Engineer: The target is Natterin-3 from Lygus hesperus, possibly just one domain of it. Where does our 79-residue minibinder sit?

Analyst: On a patch of strands and neighbouring loops, which it meets mainly with its own strands. Every structure and binding effect here is a computational prediction, with no experimental measurement behind it.

Engineer: The target sequence is: MDSMPPILNIIRSQRANVYGPYEWVPSNGSIPENAVAAGVDSDSVTLYAGRAVHDGSILPAKIKDRAYVSFDGQEFIKSNFEVLVSNDTSWKYTDSNTGIPDGALQVGTTKEGTPLYMGRAMHSGSKTPGKILSDGCLYIPYGNAEHVHCSYEILVLNKLNE

The starting binder, our first template, is: MVELERVSSSQYKLPYDEENPLQISVFENDEGEDEKEIYVAVQKKDGSIVSVKFEFDDDDEEAYEEIEEYIEEIVEKYQ

The predicted pose of the binder on its target:
Amino acid sequence: MDSMPPILNIIRSQRANVYGPYEWVPSNGSIPENAVAAGVDSDSVTLYAGRAVHDGSILPAKIKDRAYVSFDGQEFIKSNFEVLVSNDTSWKYTDSNTGIPDGALQVGTTKEGTPLYMGRAMHSGSKTPGKILSDGCLYIPYGNAEHVHCSYEILVLNKLNE
Amino acid sequence: MVELERVSSSQYKLPYDEENPLQISVFENDEGEDEKEIYVAVQKKDGSIVSVKFEFDDDDEEAYEEIEEYIEEIVEKYQ
Repeated sequence: MDSMPPILNIIRSQRANVYGPYEWVPSNGSIPENAVAAGVDSDSVTLYAGRAVHDGSILPAKIKDRAYVSFDGQEFIKSNFEVLVSNDTSWKYTDSNTGIPDGALQVGTTKEGTPLYMGRAMHSGSKTPGKILSDGCLYIPYGNAEHVHCSYEILVLNKLNE
Repeated sequence: MVELERVSSSQYKLPYDEENPLQISVFENDEGEDEKEIYVAVQKKDGSIVSVKFEFDDDDEEAYEEIEEYIEEIVEKYQ
């Protein structure tokens, strides 16, 4: 790592005060300013929206002290992750029959290339974010396990163009 | 050319504008004692993600050059 080539610098005309609608901020524990709140744990600690790599996939993650992802019936903890930063998101009710609404932010991808979206639902006194799979159901990490909800709120990026 | 600066060992960042947001994330995942996996995730304007995996031995300097070349290719496409 210490011997990596110098970073690439590409000079371009100025882009003053241009910000996108969201940003992924790398973290190994800190919560950046304007992190998107995704829920509240049973201990009243705020949970944030994030993502982390697991088993070749980029999984939607519950961010607390670290990143928590669900996979194959289990909960996994990741020390390196990205936190979603935005001032322009909302949560929209949906279910496995209604499907993915316009404006849903793709948070991750399976190793096969299938899009993964972030949802959240109440479970055991926690409003917990997790991954929405192709079956239309939400899978959330809680208590060392993966829990399924087919009715949930989904993370939507609000756009100026409708 | 778009100015690209390395923000950390795990992310490259392009300036945003209202029409062409692009984010390139680099995830490291060590698998076993002598192997390393690096994922380069490109999130495109429409919000979709393409992830490319680079798998190599820990001391493979050529692998890091391949990753940089891939990132340069992405930056050029965004022009």

One design has isoleucine in place of Ala41, serine in place of Asp46 and glutamate in place of Ser48. Ala41 grazes target Ile58, Ser48 grazes target Gln106, and Asp46 has no lasting contact. What is the net effect on binding?

Analyst: A predicted gain, so this becomes the template. Ile41 packs against target Ile58, while Ser46 stays free and Glu48 still only grazes. A larger hydrophobic side chain plausibly fills space that alanine leaves open, but the swaps come together and the pose shifts, so none can claim the credit.

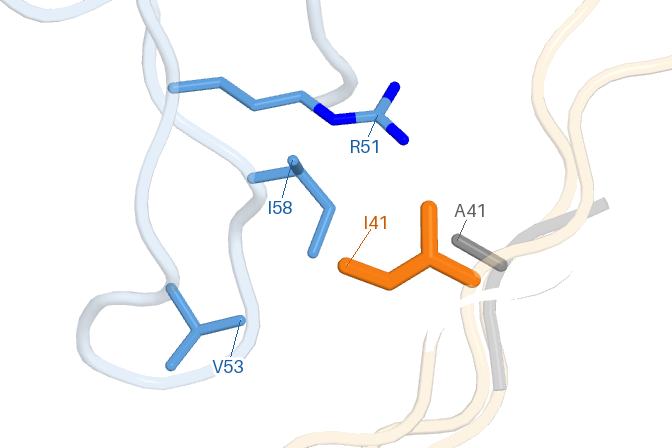
Isoleucine in place of Ala41 near target Arg51, Val53 and Ile58, with the old side chain gray, the new one orange and target residues blue. Here and below, any dashes link polar atoms that lie close in one sampled model; some don't hold up in repeat predictions, and the text doesn't count them.

Engineer: Take isoleucine in place of Val7, arginine in place of Gln11 and leucine in place of Ile49. Val7 and Gln11 lie against target Pro26, Gln11 hydrogen-bonds to target Phe81's backbone, and Ile49 covers target Gln106 through Thr109. Would I regret ordering it?

Analyst: Probably; predicted binding gets worse, and the template stays. In a shifted pose, Ile7 meets target Asn80, Arg11 forms a salt bridge with target Glu23, and Leu49 loses target Val107. The new charge pair may not make up for the lost packing and backbone bonds, though no swap is isolated.

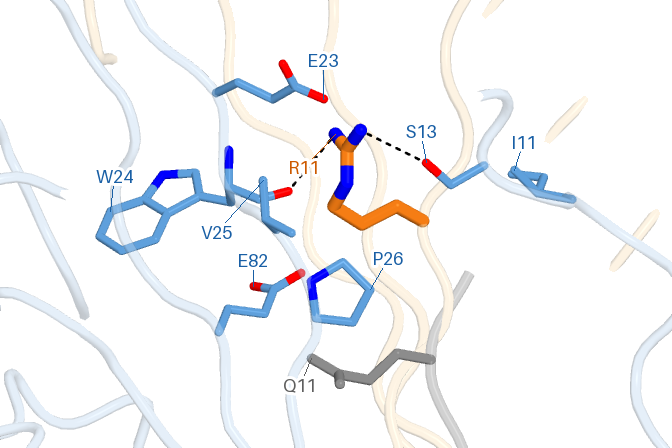
Arginine in place of Gln11, with the old binder overlaid on the new pose, near target Glu23, Trp24, Pro26 and Glu82.

Engineer: Binder Phe27 rests on target Val53, Phe81 and Glu82. Would methionine in place of Phe27 help or hurt?

Analyst: Neither, really, in the predictions, so we keep phenylalanine. The pose shifts, and Met27 retains those partners while adding target Ala52 and Asn80. A flexible hydrophobic chain seems to serve about as well as the ring.

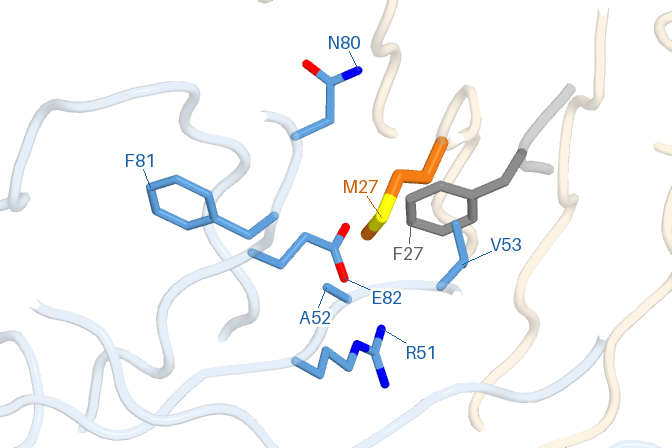
Methionine in place of Phe27 among target Ala52, Val53, Asn80, Phe81 and Glu82.

Engineer: Binder Lys53 only brushes target Gly56. Rate arginine in place of Lys53 as positive, negative or null for affinity.

Analyst: Positive, by prediction, and it joins the template. Arg53 packs on target Gly56, while binder Tyr39 gains a hydrogen bond to target Asp55's backbone and packing on target Ile58. Arginine's broad, flat end may lie better against this loop, at least in this design.

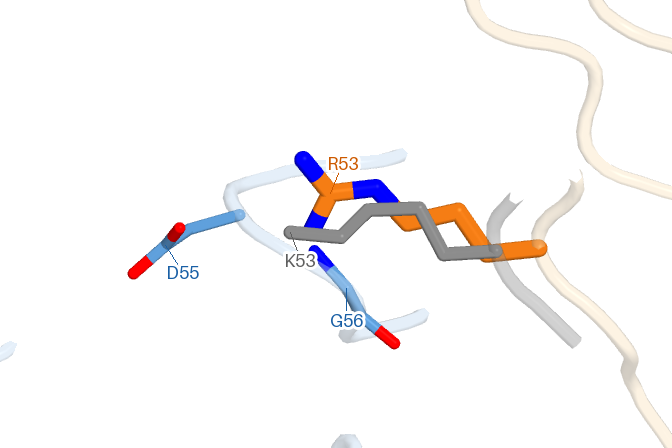
Arginine in place of Lys53 beside target Asp55 and Gly56.

Engineer: Now isoleucine in place of Glu5, isoleucine in place of Tyr16 and proline in place of Lys45. Glu5 packs on target Ile11, Tyr16 packs on target Tyr19 and bonds to target Gly20's backbone, and Lys45 skims target Leu160. What is the net effect?

Analyst: A net gain in computed binding, and all three carry forward. Yet Ile5 and Pro45 have no lasting target contact, and Ile16 merely skims target Tyr19. The pose shifts: binder Gln11 bonds to target Glu82, binder Lys13 bonds to target Tyr19's backbone, and binder Pro15 packs on that tyrosine. The benefit may come from this reseating, since the swapped residues' own contacts don't explain it.

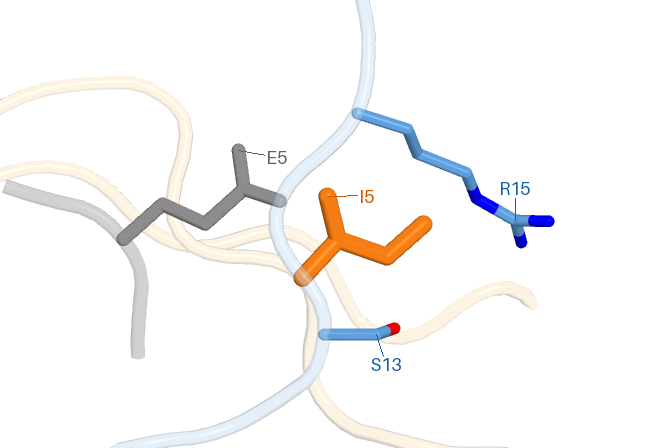
Isoleucine in place of Glu5, with the old binder overlaid on the new pose, near target Ser13 and Arg15.

Engineer: Consider aspartate in place of Glu19, leucine in place of Phe27 and proline in place of Asp58. Glu19 grazes target Tyr19 through Pro21, Phe27 sits on target Val53 and Asn80 through Glu82, and Asp58 holds nothing steadily. Would I regret this order?

Analyst: Not really; predicted binding is about unchanged, and the template stands. Each new residue has the same contacts as the old. Binder Ser25 gains a hydrogen bond to target Arg51, with no evident payoff. Leucine appears able to do the ring's hydrophobic job.

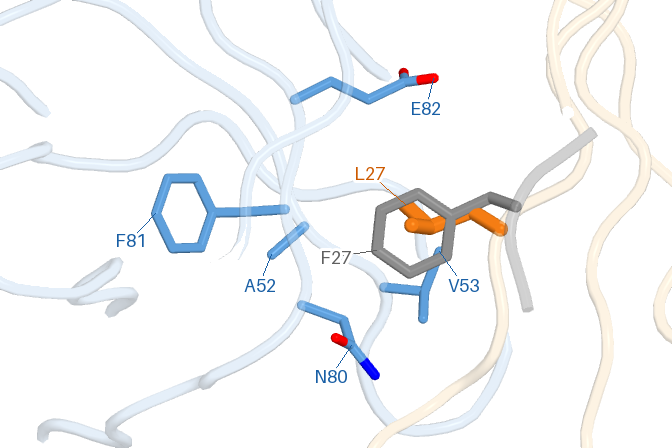
Leucine in place of Phe27 among target Ala52, Val53, Asn80, Phe81 and Glu82.

Engineer: What about glutamate in place of Ser9, aspartate in place of Glu19 and phenylalanine in place of Lys44? The old residues lightly touch target Met4, Tyr19 through Pro21, and Tyr22, respectively. Help or hurt?

Analyst: Neither is predicted, so none is kept. The contacts stay faint, and Asp19 slips off target Tyr19. These positions are probably too peripheral for their chemistry to count.

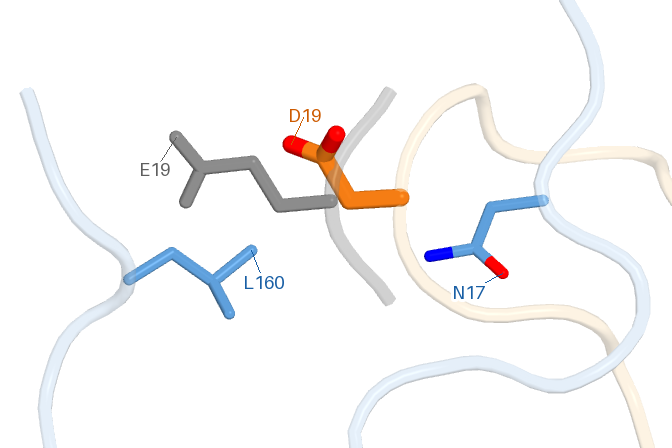
Aspartate in place of Glu19, with target Asn17 and Leu160.

Engineer: Rate phenylalanine in place of Lys44 alone, where the lysine just reaches target Tyr22.

Analyst: Most likely null for predicted affinity, and lysine stays. Phe44 also hardly meets that tyrosine. Aromatic rings can stack well, but these apparently don't come close enough.

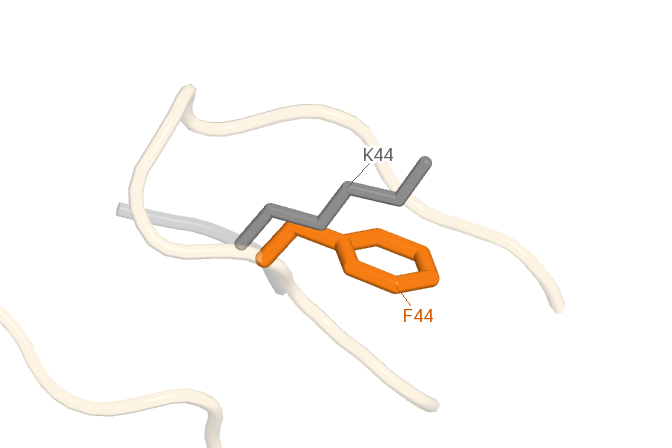
Phenylalanine in place of Lys44, with no target residue near enough to draw.

Engineer: Binder Arg6, on the first strand, makes glancing contact with target Ile11, Ser13 and Gln14. What is the net effect of methionine in place of Arg6?

Analyst: A large predicted loss, so we keep arginine. Met6 packs on target Pro26 and Glu82 in a shifted pose. Binder Gln11 loses those very partners, and binder Lys13 loses its bond to target Tyr19's backbone. Methionine may favor a rival arrangement that displaces better contacts. Even a lightly touching residue can influence the whole pose.

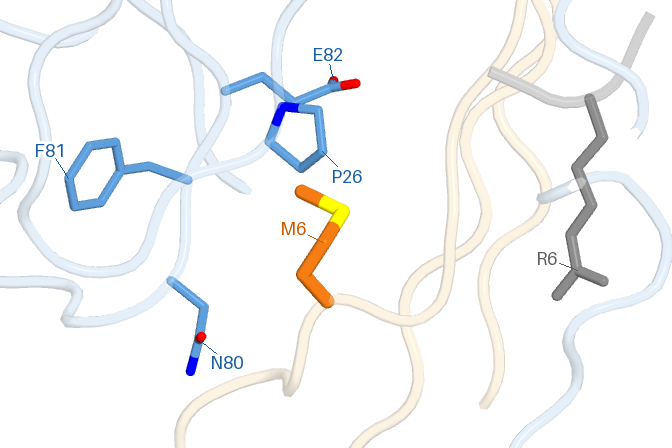
Methionine in place of Arg6, with the old binder overlaid on the new pose, near target Pro26, Asn80, Phe81 and Glu82.

Engineer: Suppose we have asparagine in place of Ser8, leucine in place of Phe27 and aspartate in place of Asn29. Ser8 has no stable partner, Phe27 covers its patch around target Val53 and Phe81, and Asn29 touches that valine too. Would I regret it?

Analyst: Not really; computed binding holds about level, and the template remains. Asn8 brushes target Pro26, Leu27 adds target Ala52, and Asp29 adds a salt bridge to target Lys78. As the pose shifts, binder Gln11 trades its bond to target Glu82 for bonds to target Glu23 and Trp24, and binder Lys13 loses its backbone partner. Gains and losses may cancel.

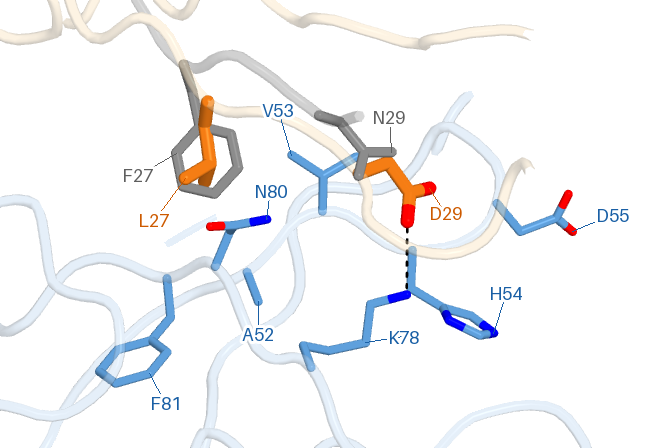
Leucine in place of Phe27 and aspartate in place of Asn29, near target Val53, Lys78, Asn80 and Phe81.

Engineer: Would leucine in place of Phe27 help or hurt by itself, given the ring's packing on target Val53 and Asn80 through Glu82?

Analyst: Neither, the predictions say, so it isn't adopted. Leu27 keeps those contacts. Binder Ser25 and Gln43 gain bonds to target Arg51, while binder Ile49 loses target Thr109. As with methionine, hydrophobic bulk seems sufficient here without aromaticity.

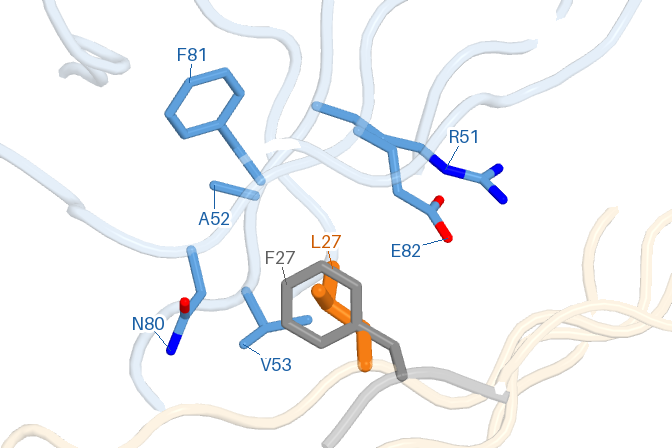
Leucine in place of Phe27 near target Arg51, Val53, Phe81 and Glu82.

Engineer: Binder Glu31 sits in a loop, just reaching target Lys78. Rate aspartate in place of Glu31.

Analyst: Null, going by the model, and glutamate stays. Asp31 hydrogen-bonds to target Ser79's backbone, but a bond at the rim may do little more than replace one to water.

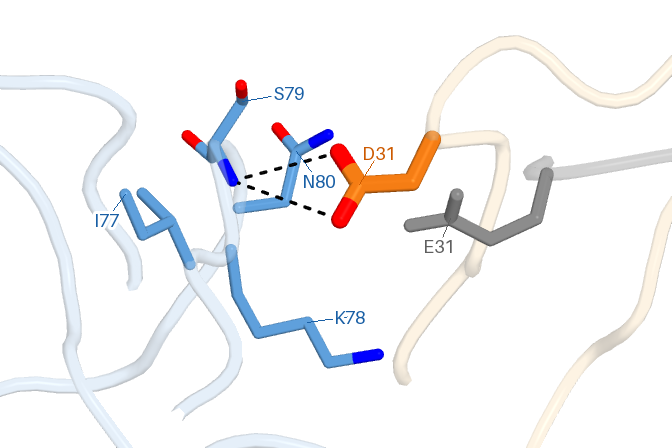
Aspartate in place of Glu31 near target Lys78, Ser79 and Asn80.

Engineer: Binder Arg53 lies against target Gly56. What is the net effect of going back to lysine in place of Arg53?

Analyst: No net effect is predicted, so the template keeps arginine. Lys53 has no steady contact, while binder Glu31 gains a salt bridge to target Lys78, which might compensate. Arginine's earlier advantage therefore seems to depend on the surrounding design.

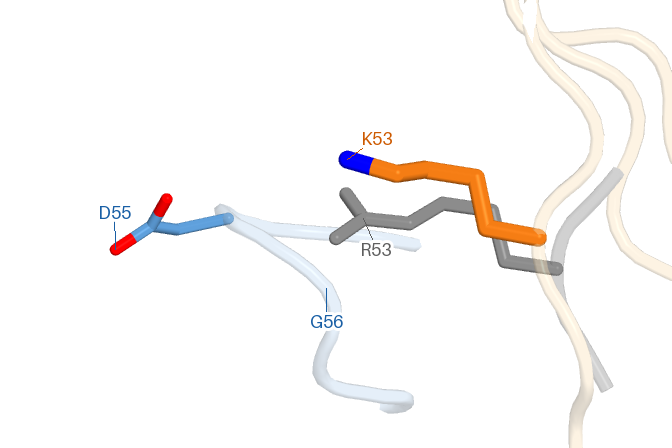
Lysine in place of Arg53 beside target Asp55 and Gly56.

Engineer: Binder Ser8 has no lasting hold on the target. Would I regret asparagine in place of Ser8 alone?

Analyst: Not really; expected binding is about the same, and serine stays. Asn8 only skims target Pro26, probably too lightly to matter.

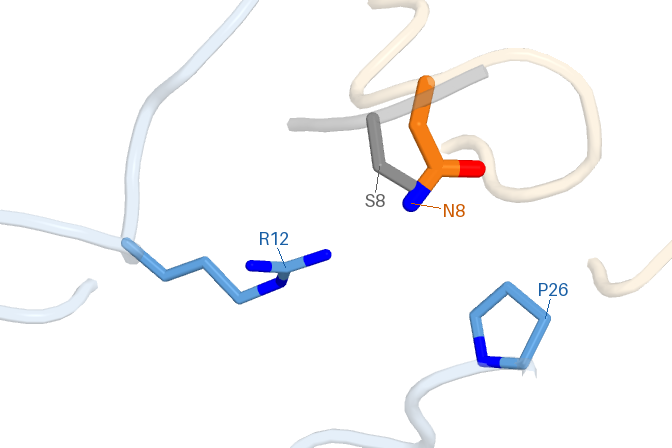
Asparagine in place of Ser8 near target Arg12 and Pro26.

Engineer: Take proline in place of Tyr12, aspartate in place of Glu18 and leucine in place of Glu68. Tyr12, in a strand, grazes target Leu8, Glu18 grazes target Tyr19, and Glu68, in the helix, packs on target Ile10. Help or hurt?

Analyst: Hurt, by a large predicted margin, so the template stands. Pro12 and Asp18 have no steady contacts, and Leu68 meets target Ile7 instead. The pose shifts, with binder Gln11 losing target Pro26 and Glu82, and binder Lys13 losing its bond to target Tyr19. Proline lacks a backbone hydrogen-bond donor and could distort the strand between those residues, but it isn't tested alone.

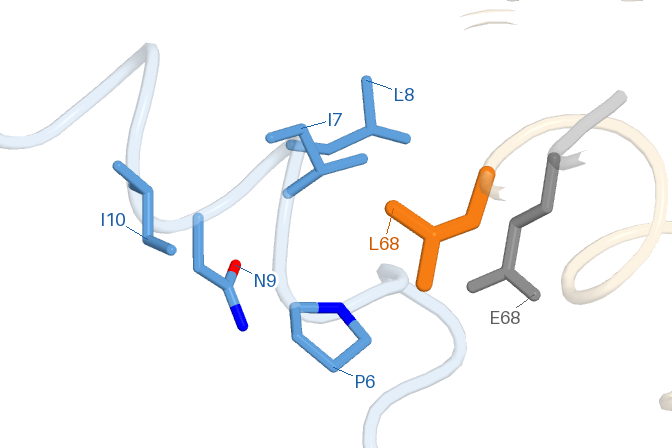
Leucine in place of Glu68 beside target Ile7, Leu8 and Ile10.

Engineer: Rate aspartate in place of Glu19 on its own. The glutamate lightly touches target Tyr19, Gly20 and Pro21.

Analyst: Most likely null in the predictions, and it isn't kept. Asp19 has the same charge and the same faint contacts, so side-chain length seems unimportant here.

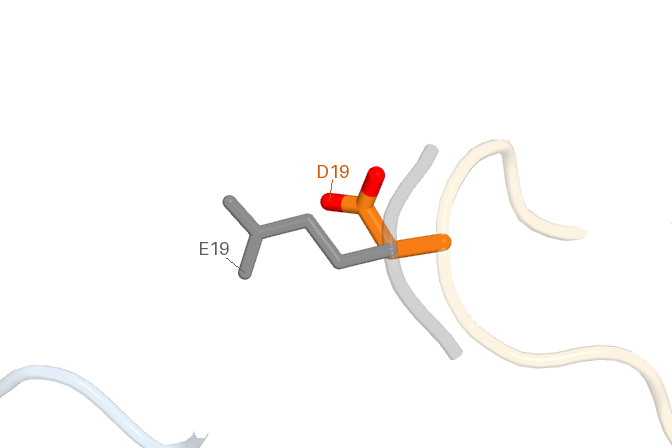
Aspartate in place of Glu19, with no target residue near enough to draw.

Engineer: Which design is best overall?

Analyst: The template carrying Ile5, Ile16, Ile41, Pro45, Ser46, Glu48 and Arg53. It is predicted to bind far better than the start, with a confidently modelled interface.

Its sequence is: MVELIRVSSSQYKLPIDEENPLQISVFENDEGEDEKEIYVIVQKPSGEIVSVRFEFDDDDEEAYEEIEEYIEEIVEKYQ

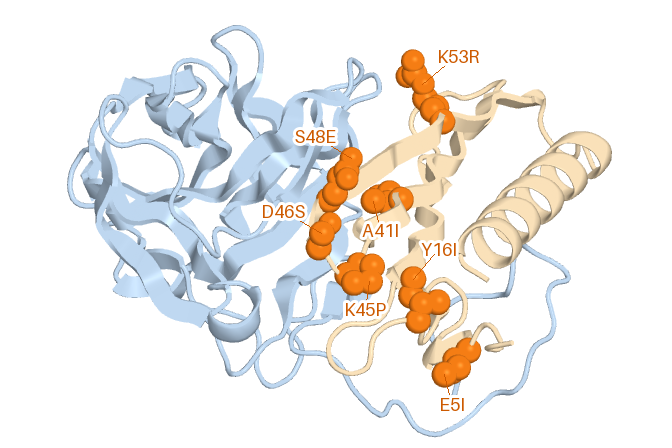
The final complex, with the target pale blue, the binder pale orange and side chains that differ from the start as orange spheres.

Engineer: So what does this target want from a binder?

Analyst: The predictions favor hydrophobic side chains on the binder's strands: Tyr39 and Ile41 against target Ile58, Ile49 along target Gln106 through Thr109, and phenylalanine, leucine or methionine at position 27 over target Val53 and Phe81. Binder Val26 and the helix's Tyr64, Ile67 and Ile71 cover the target's hydrophobic Ile7, Leu8 and Ile10.

Around these, the model places polar partners: binder Gln11 and Ser25 for target Glu82, binder Lys13 for target Glu23 and Tyr19's backbone, and binder Gln23 and Gln43 for the region of target Tyr22 and Trp24. Many of these positions are never varied, so their roles are inferred from contacts. Arginine at binder position 53 is favored in one setting and matched by lysine in another.

The predictions argue against methionine at binder position 6 and, less directly, against proline at 12 and the combination containing Arg11. All three designs disturb the contacts of binder positions 11 and 13. Extra polar contacts at the rim bring no clear predicted gain, so preserving the central packing and the seating of that strand looks more valuable.